Interviewer: The target is a DUF4065 domain-containing protein from Eubacteriales, possibly one domain of a longer chain. Its sequence: MYDVINLSEYIITKCIKENHLINSMQLQYILYYIQKAFLIEKDKLAFLDDIRVKAWGPAISSVYDRYCGYGTMPIFFSPAKYNVAKEDKQLIDSIIESKRVLTPWDLAEELRRKDKVWKQIYKKGSGLFNKKIPVSLLKTTGGRNIWNIN

Interviewer: The binder is a 92-residue minibinder, the first running best. Its starting sequence: MNEEFIKEFEKLLSEFLRTGEAEKLHEFIRENPLELAKSLTAKQFVVLMWMVYFFLPEKDKEEFIEVLKYVVKKGIHRDPVKELLEELEEER

The two are predicted to dock like this:
Amino acid sequence: MYDVINLSEYIITKCIKENHLINSMQLQYILYYIQKAFLIEKDKLAFLDDIRVKAWGPAISSVYDRYCGYGTMPIFFSPAKYNVAKEDKQLIDSIIESKRVLTPWDLAEELRRKDKVWKQIYKKGSGLFNKKIPVSLLKTTGGRNIWNIN
Amino acid sequence: MNEEFIKEFEKLLSEFLRTGEAEKLHEFIRENPLELAKSLTAKQFVVLMWMVYFFLPEKDKEEFIEVLKYVVKKGIHRDPVKELLEELEEER
């Protein structure tokens, strides 16, 4: 389990070193997919911070506060102090590599079309702005949706 | 596309993204649906319309749907917008 800012710095540092810079919105999506993947594949949280519903999609408040000054510009400086654990590196890196190639618009479209968590959020409507996404919903791949129980 | 239109759109978009309050952006879209659609790629337009729809109060969603139907009728981004409309109407 990681401090979310440390994990963000790892993601950004990897992207800078590999000459594939990302912006703040891409970072938020990558963190969202890392948390989902940890819950689904490792049955644990990658970080404790709440993921909230924003107009663009999922967001973590502390990460937004840290990087919002870049606006839409790529984040070109955020040195990492810590590495990720060896057993987590392949999963984390695969998500970074697959998602950083998508623009923020591509990521939003992918979320809208394919993401089961966000399909449930759509059914609830505008009342969900800035609400946290329950951990149980993030973990759902075939389980019950706690916001839309039939 | 004039600079004043773009500047107003960017201001309203920024406010919507910050607050989640879609009413002013909805009014702008309703007043300028074709000009806005022509100014954006199909993907940008569809994503933006989806975001606005998601955050609109329920009472305003039917009017917003009619705006999208008008855009389809005019043939701008026809297939992507028609697909979005089908998705939104299935959820109502």

Interviewer: Where do they meet?

Designer: In the model, the binder's helix 4 does most of the work, helped by helices 1 and 6. The target offers three surfaces: a greasy patch around V53, A55, W56 and F129; the aromatic W105 beside acidic D106 and E109; and a basic stretch with R112, R113 and K119. Both structures and outcomes here are computed, not measured: each effect comes from comparing a prediction model's interface scores between designs. Whether any of these designs really binds is unknown.

Interviewer: Start with helix 4. Is W50 to R at position 100's far smaller cousin, position 50, likely to strengthen binding? Put plainly, the replacement is W to R at position 50.

Designer: No, it probably weakens binding, and the running best stays as it is. The binder's W50 lies against the target's R112 and Y122. With R50 the model no longer settles on a trustworthy pose, so its new contacts can't be read. A likely reason is charge: R50 would put a positive group near the target's positive R112.

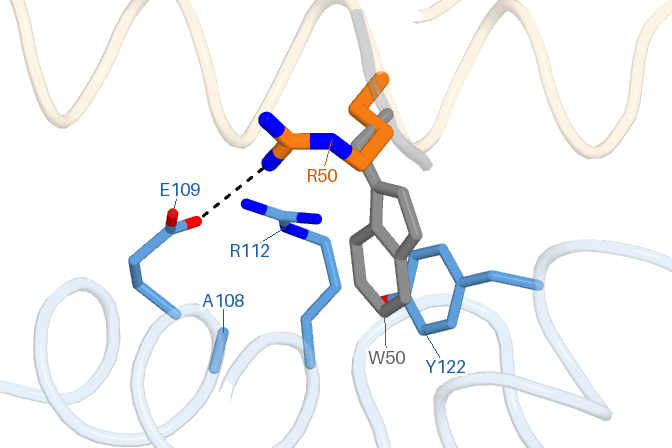
W50 to R in close-up, with the old side chain gray, the new one orange and the target's A108, E109, R112 and Y122 blue. These views use one predicted model apiece and draw its polar contacts as dashes; the description keeps to bonds found in a majority of the models.

Interviewer: Next, a double variant: R18 to M in helix 1 and G20 to Q in the loop after it. Does binding go down?

Designer: Yes, the prediction drops, so neither replacement is kept. In the running best, both binder residues only graze the target's F129. The variant has no reliable pose, and such slight contacts don't explain the loss. Nor can it be assigned to one replacement.

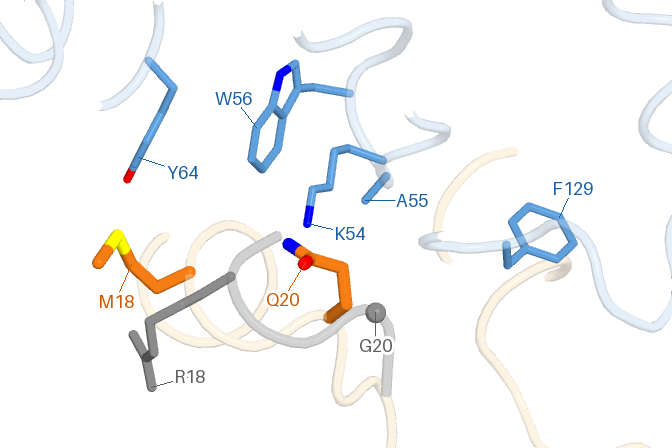
R18 to M and G20 to Q, shown with the target's K54, A55, W56, Y64 and F129.

Interviewer: If you can, please tell me: with V to P at position 47, does the binder become less sticky toward the target?

Designer: Yes, less sticky, by prediction, and V47 stays. It sits mid-helix 4, against the target's W105, A108 and E109. With P47 the pose is again too uncertain to read. Proline fits poorly inside a helix, so the helix that carries most of the interface may be disturbed.

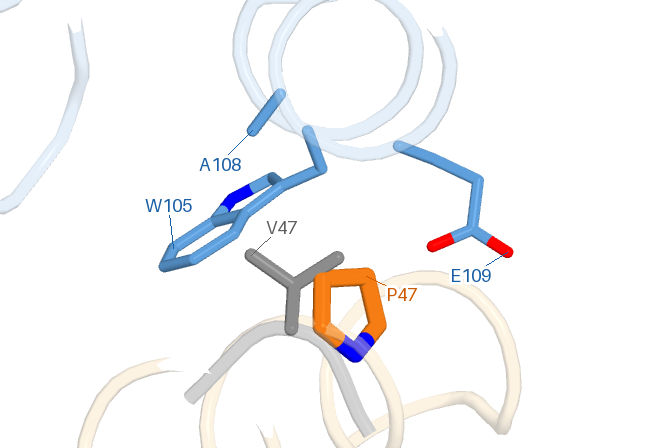
V47 to P, shown with the target's W105, A108 and E109.

Interviewer: Is F to D at position 54 likely to strengthen binding?

Designer: Yes, likely, and by a large predicted margin; D54 becomes part of the running best. The old F54, in helix 4, packs against the target's V53, I121 and Y122, and its backbone hydrogen-bonds with the backbone of S126. D54 gives up V53, I121 and that hydrogen bond, but keeps Y122 and forms a salt bridge with the target's R112. Elsewhere, the binder's K43 and E87 gain salt bridges with the target's E109 and K119, while W50 moves from Y122 to R113. V47 loses A108, and L56 loses its backbone hydrogen bond to S126. The plausible reason is charge: an acid suits this basic stretch.

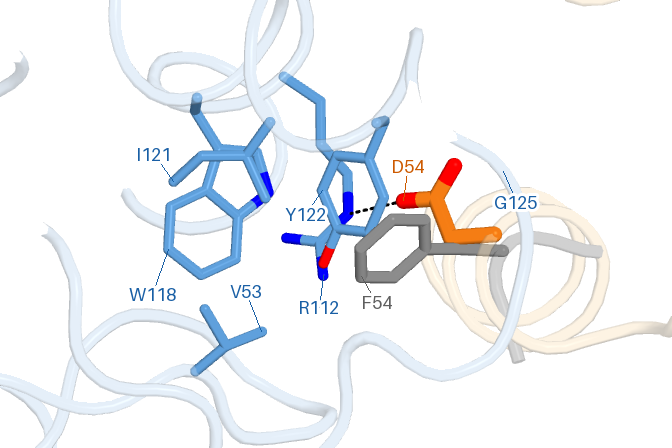
F54 to D, shown with the target's V53, R112, W118, I121, Y122 and G125.

Interviewer: On that new running best, if I introduce E to M at position 87, does binding go down?

Designer: Yes, it is predicted to drop, so E87 stays. From helix 6, it makes salt bridges with the target's R113 and K119. M87 still rests against R113 but can form neither salt bridge, since it has no charge. The binder's K43 also loses its packing on W105.

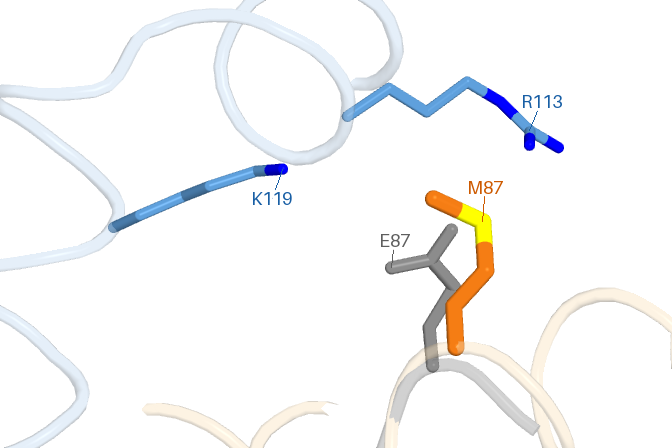
E87 to M, shown with the target's R113 and K119.

Interviewer: With E to D at position 10, in helix 1, does the binder become less sticky toward the target?

Designer: No, it is predicted to become stickier, and D10 is carried forward. Neither E10 nor D10 has a steady contact with the target, and both are acidic. The contacts don't explain the gain.

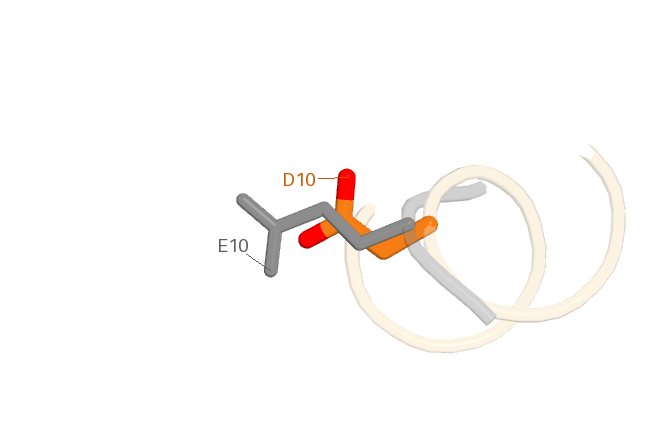
E10 to D, with no target residue close enough to be drawn.

Interviewer: Is F to H at position 55 likely to strengthen binding?

Designer: No, it probably weakens it, and F55 remains. In helix 4, F55 fills the patch formed by the target's V53, K54, A55, Y122 and F129. H55 keeps the last three and adds a hydrogen bond to Y122, but loses V53 and K54. The binder's D54 also loses its salt bridge with R112. The more polar histidine is probably a poorer match for a largely greasy patch.

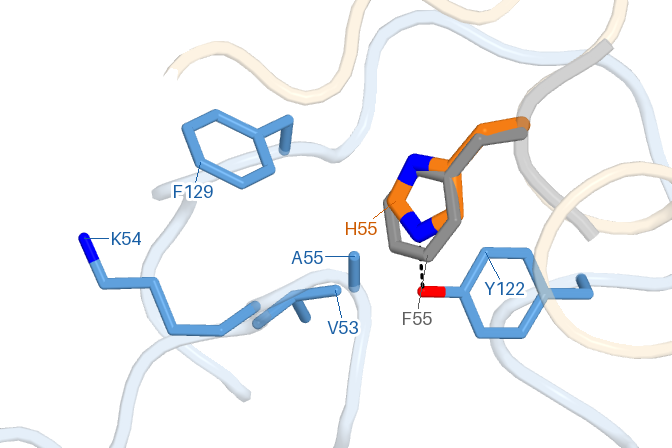
F55 to H, shown with the target's V53, K54, A55, Y122 and F129.

Interviewer: Two positions earlier, if I introduce Y to F at position 53, does binding go down?

Designer: No, it is predicted to hold steady, so the running best is unchanged. Neither Y53 nor F53 keeps a steady contact with the target. The replacement removes only a hydroxyl group, which seems to have no role at this interface.

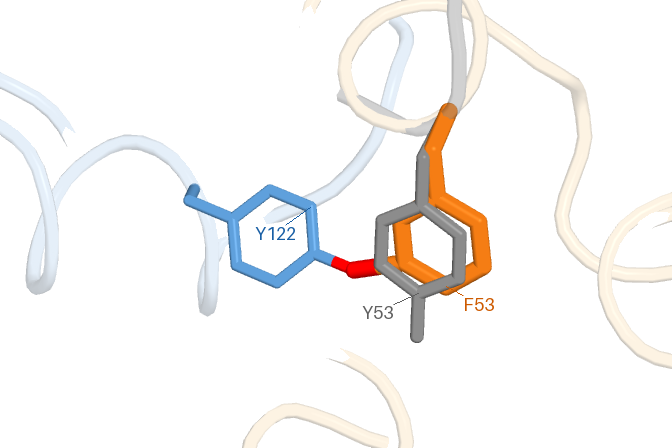
Y53 to F, shown with the target's Y122.

Interviewer: Now E87 to M again, this time with D10 in the running best. Is the binder less sticky toward the target?

Designer: Yes, much less sticky in the prediction, and E87 stays. The contacts change as before: salt bridges with the target's R113 and K119 give way to mere packing on R113. Losing the negative charge remains the likeliest reason, though the contacts don't show why the drop is larger this time.

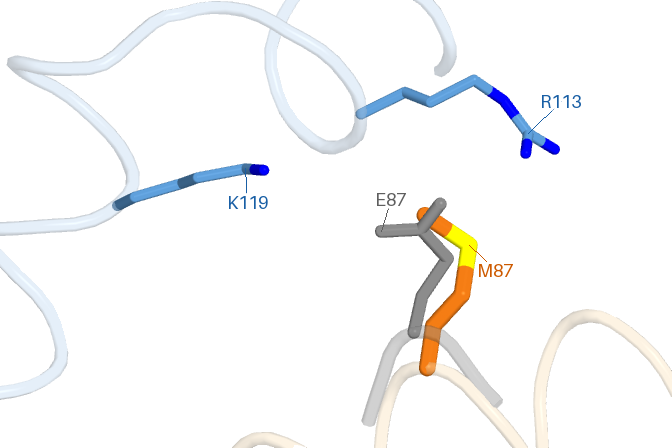
E87 to M on the background carrying D10, shown with the target's R113 and K119.

Interviewer: Pair it with a charge reversal in helix 5, then: E66 to R together with E87 to M. Is this variant likely to strengthen binding?

Designer: No, it probably weakens binding greatly, and neither replacement is kept. Position 66 has no steady target contact before or after. At position 87, M again keeps R113 but loses both salt bridges. That fits the fall seen with E87 to M alone, but this variant can't show what R66 adds or costs.

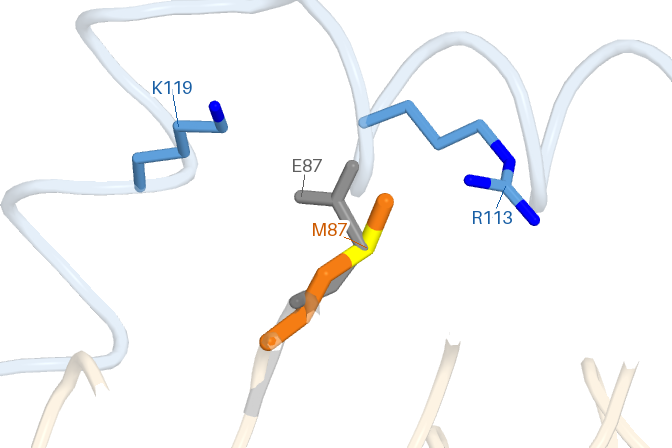
E87 to M from the variant that also carries E66 to R, shown with the target's R113 and K119.

Interviewer: If I introduce I29 to L in helix 2 and N32 to Y in the loop beyond, does binding go down?

Designer: No, it is expected to hold steady, and the running best stands. None of the four side chains, old or new, has a steady contact with the target. That fits the flat result, but as a pair they leave open whether two small effects cancel.

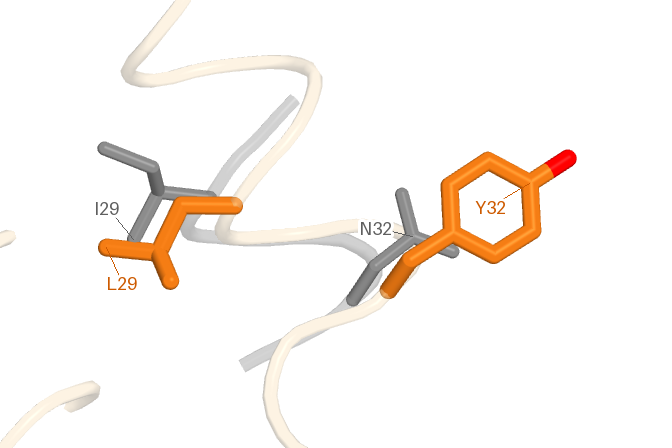
I29 to L and N32 to Y, with no target residue close enough to be drawn.

Interviewer: With L to I at position 85, in helix 6, does the binder become less sticky?

Designer: No, equally sticky by prediction, so L85 stays. Neither residue steadily touches the target, and the two are greasy side chains of the same size, so little change is unsurprising.

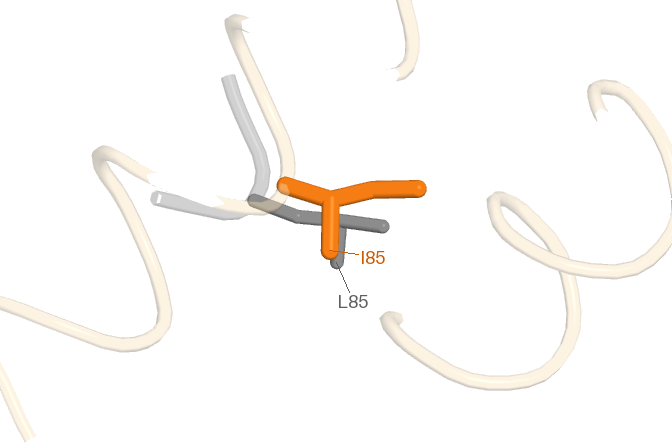
L85 to I, with no target residue close enough to be drawn.

Interviewer: Is K to E at position 82, also in helix 6, likely to strengthen binding?

Designer: No, it is probably neutral, and K82 stays. The charge flips from positive to negative, yet neither side chain has a steady target contact. An acid seems to help only where it can reach the target's basic residues.

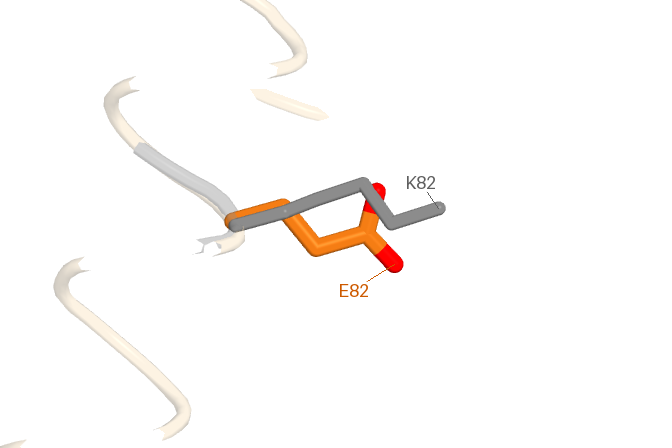
K82 to E, with no target residue close enough to be drawn.

Interviewer: If I introduce L13 to F in helix 1 and L48 to V in helix 4, does binding go down?

Designer: No, it is predicted to go up, and both replacements join the running best. L13 has no steady target contact and L48 only brushes W105; F13 and V48 both pack against that tryptophan. The binder's K43 also gains packing on D106. Fuller cover of a large aromatic surface is a reasonable explanation, but the two replacements came together, so neither can claim the gain.

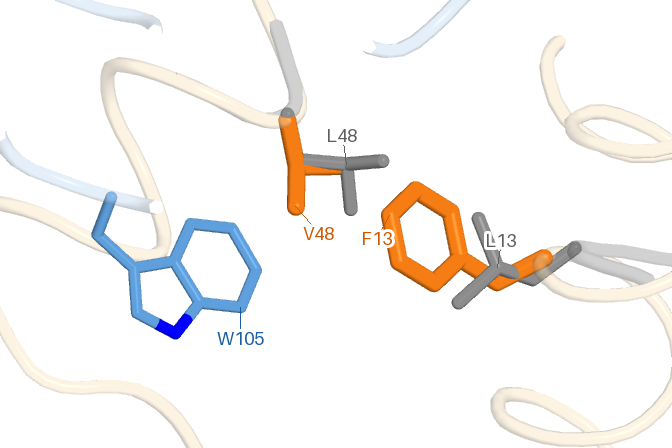
L13 to F and L48 to V, shown with the target's W105.

Interviewer: On this updated background, take N2 to S in helix 1 with E87 to M. Does the binder become less sticky toward the target?

Designer: Yes, less sticky, the model predicts, and neither replacement is kept. Position 2 has no steady target contact with either residue. M87 once more packs on R113 without the salt bridges to R113 and K119, and the binder's K43 shifts its packing from D106 to E109. The lost charge is the likelier cause, given E87 to M alone, but S2 isn't tested separately.

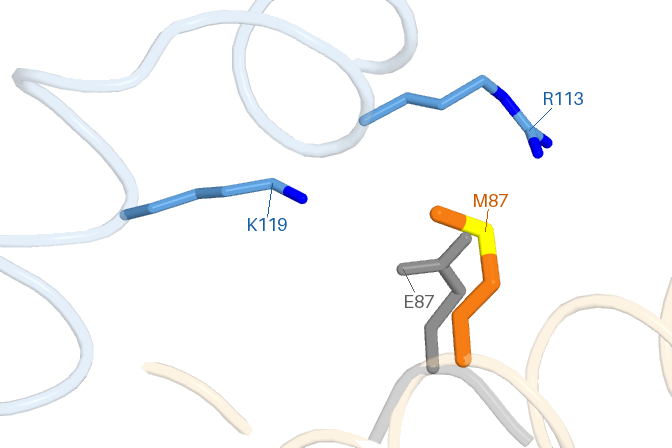
E87 to M from the variant that also carries N2 to S, shown with the target's R113 and K119.

Interviewer: Is F16 to Y in helix 1, with M51 to W in helix 4, likely to strengthen binding?

Designer: No, it probably weakens it severely, so F16 and M51 stay. F16 packs on the target's A55, and M51 on A55 and W56. Y16 moves to W56, while W51 reaches M25, A55, W56, W105 and A108. The whole pose shifts: F13 and S14 pick up contacts with the target's T72, but V47 loses E109 and F55 loses V53 and K54. The bulk of W51 may force that shift, though the pairing leaves this unproven. More contacts don't guarantee a better prediction.

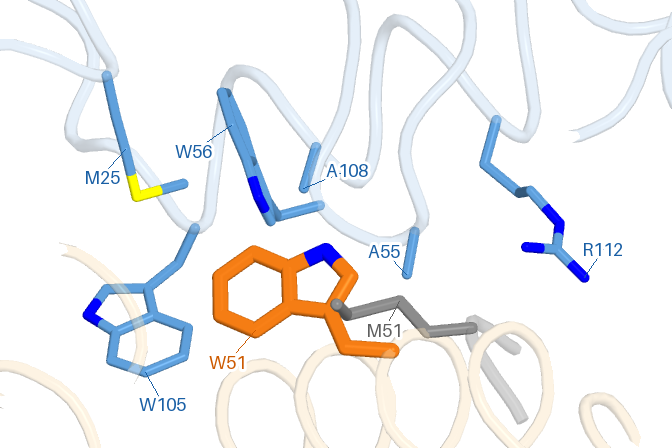
M51 to W from the variant that also carries F16 to Y, shown with the target's M25, A55, W56, W105, A108 and R112.

Interviewer: If I introduce V46 to Y and F55 to W, both in helix 4, does binding go down?

Designer: Yes, it is predicted to drop sharply, and neither is carried forward. V46 only skims the target's E109, whereas Y46 packs on E109 and R113 and hydrogen-bonds to R113. W55 keeps V53, K54, A55 and F129, loses Y122, and gains S126 and L128. Tryptophan may be too large for the patch that F55 fills, but the two replacements can't be separated.

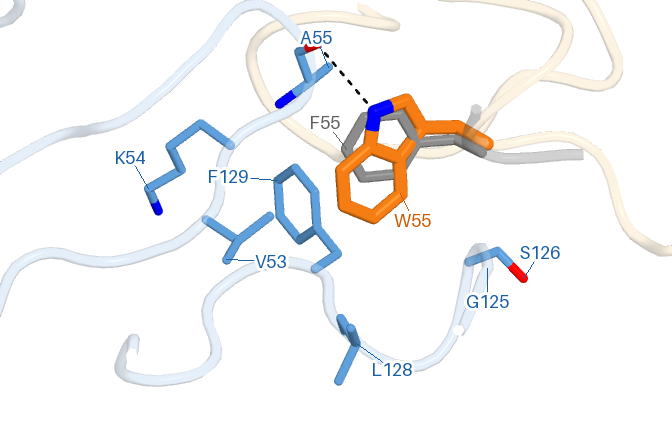
F55 to W from the variant that also carries V46 to Y, shown with the target's V53, K54, A55, G125, S126, L128 and F129.

Interviewer: With R18 to H in helix 1 and E83 to W in helix 6, does the binder become less sticky?

Designer: Yes, less sticky by prediction, so the running best keeps R18 and E83. Position 18 merely grazes the target's F129 either way. E83 lies lightly by R113, while W83 packs on it, and the binder's E87 loses its salt bridge with R113. Swapping an acid for a neutral side chain beside an arginine is a plausible cause, but H18 came along too.

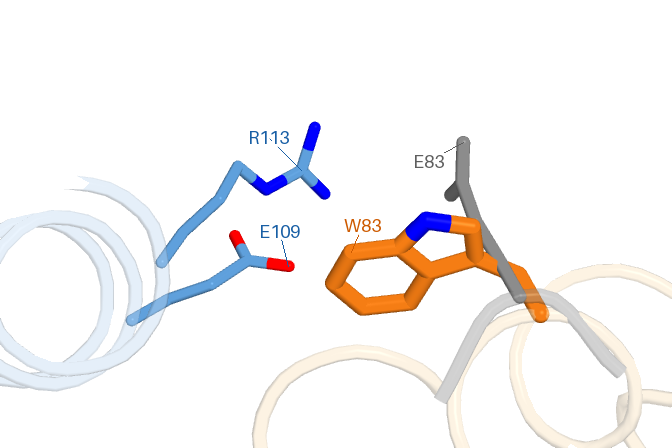
E83 to W from the variant that also carries R18 to H, shown with the target's E109 and R113.

Interviewer: Which design is the overall best?

Designer: The one carrying D10, F13, V48 and D54. It is predicted to be far better than the start, with a confidently modelled interface. Its sequence: MNEEFIKEFDKLFSEFLRTGEAEKLHEFIRENPLELAKSLTAKQFVVVMWMVYDFLPEKDKEEFIEVLKYVVKKGIHRDPVKELLEELEEER

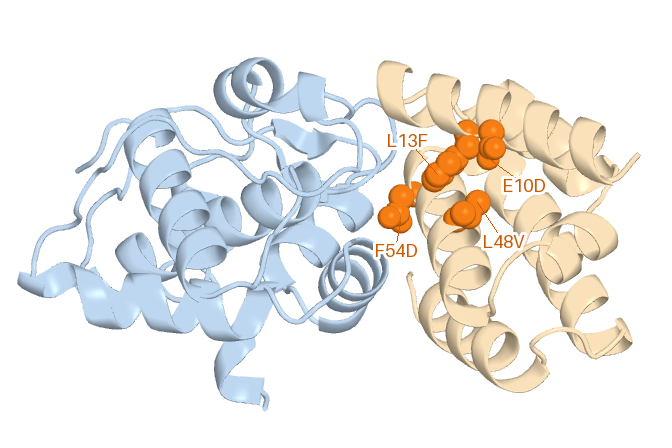
The whole final complex, with the target pale blue, the binder pale orange and the side chains that differ from the start as orange spheres.

Interviewer: So what does this target want from a binder?

Designer: The predictions favor matching each surface with its own chemistry. Toward the target's R112, R113 and K119, they favor acids: D54, the clearest single gain, and E87, whose replacement by M lowers the prediction every time, alone or in company. Against V53, K54, A55, Y122 and F129, they favor phenylalanine at position 55; histidine does worse, and tryptophan did too, though alongside another replacement. Around W105, greasy F13, V47 and V48 lie beside K43, which pairs with D106 and E109; F13 and V48 share their credit.

What they disfavor is arginine at position 50, proline at position 47 and, less certainly, extra bulk at position 51. Changes away from the interface are mostly neutral, with D10 an unexplained exception. And a new contact counts for little if it costs the salt bridges or shifts the pose.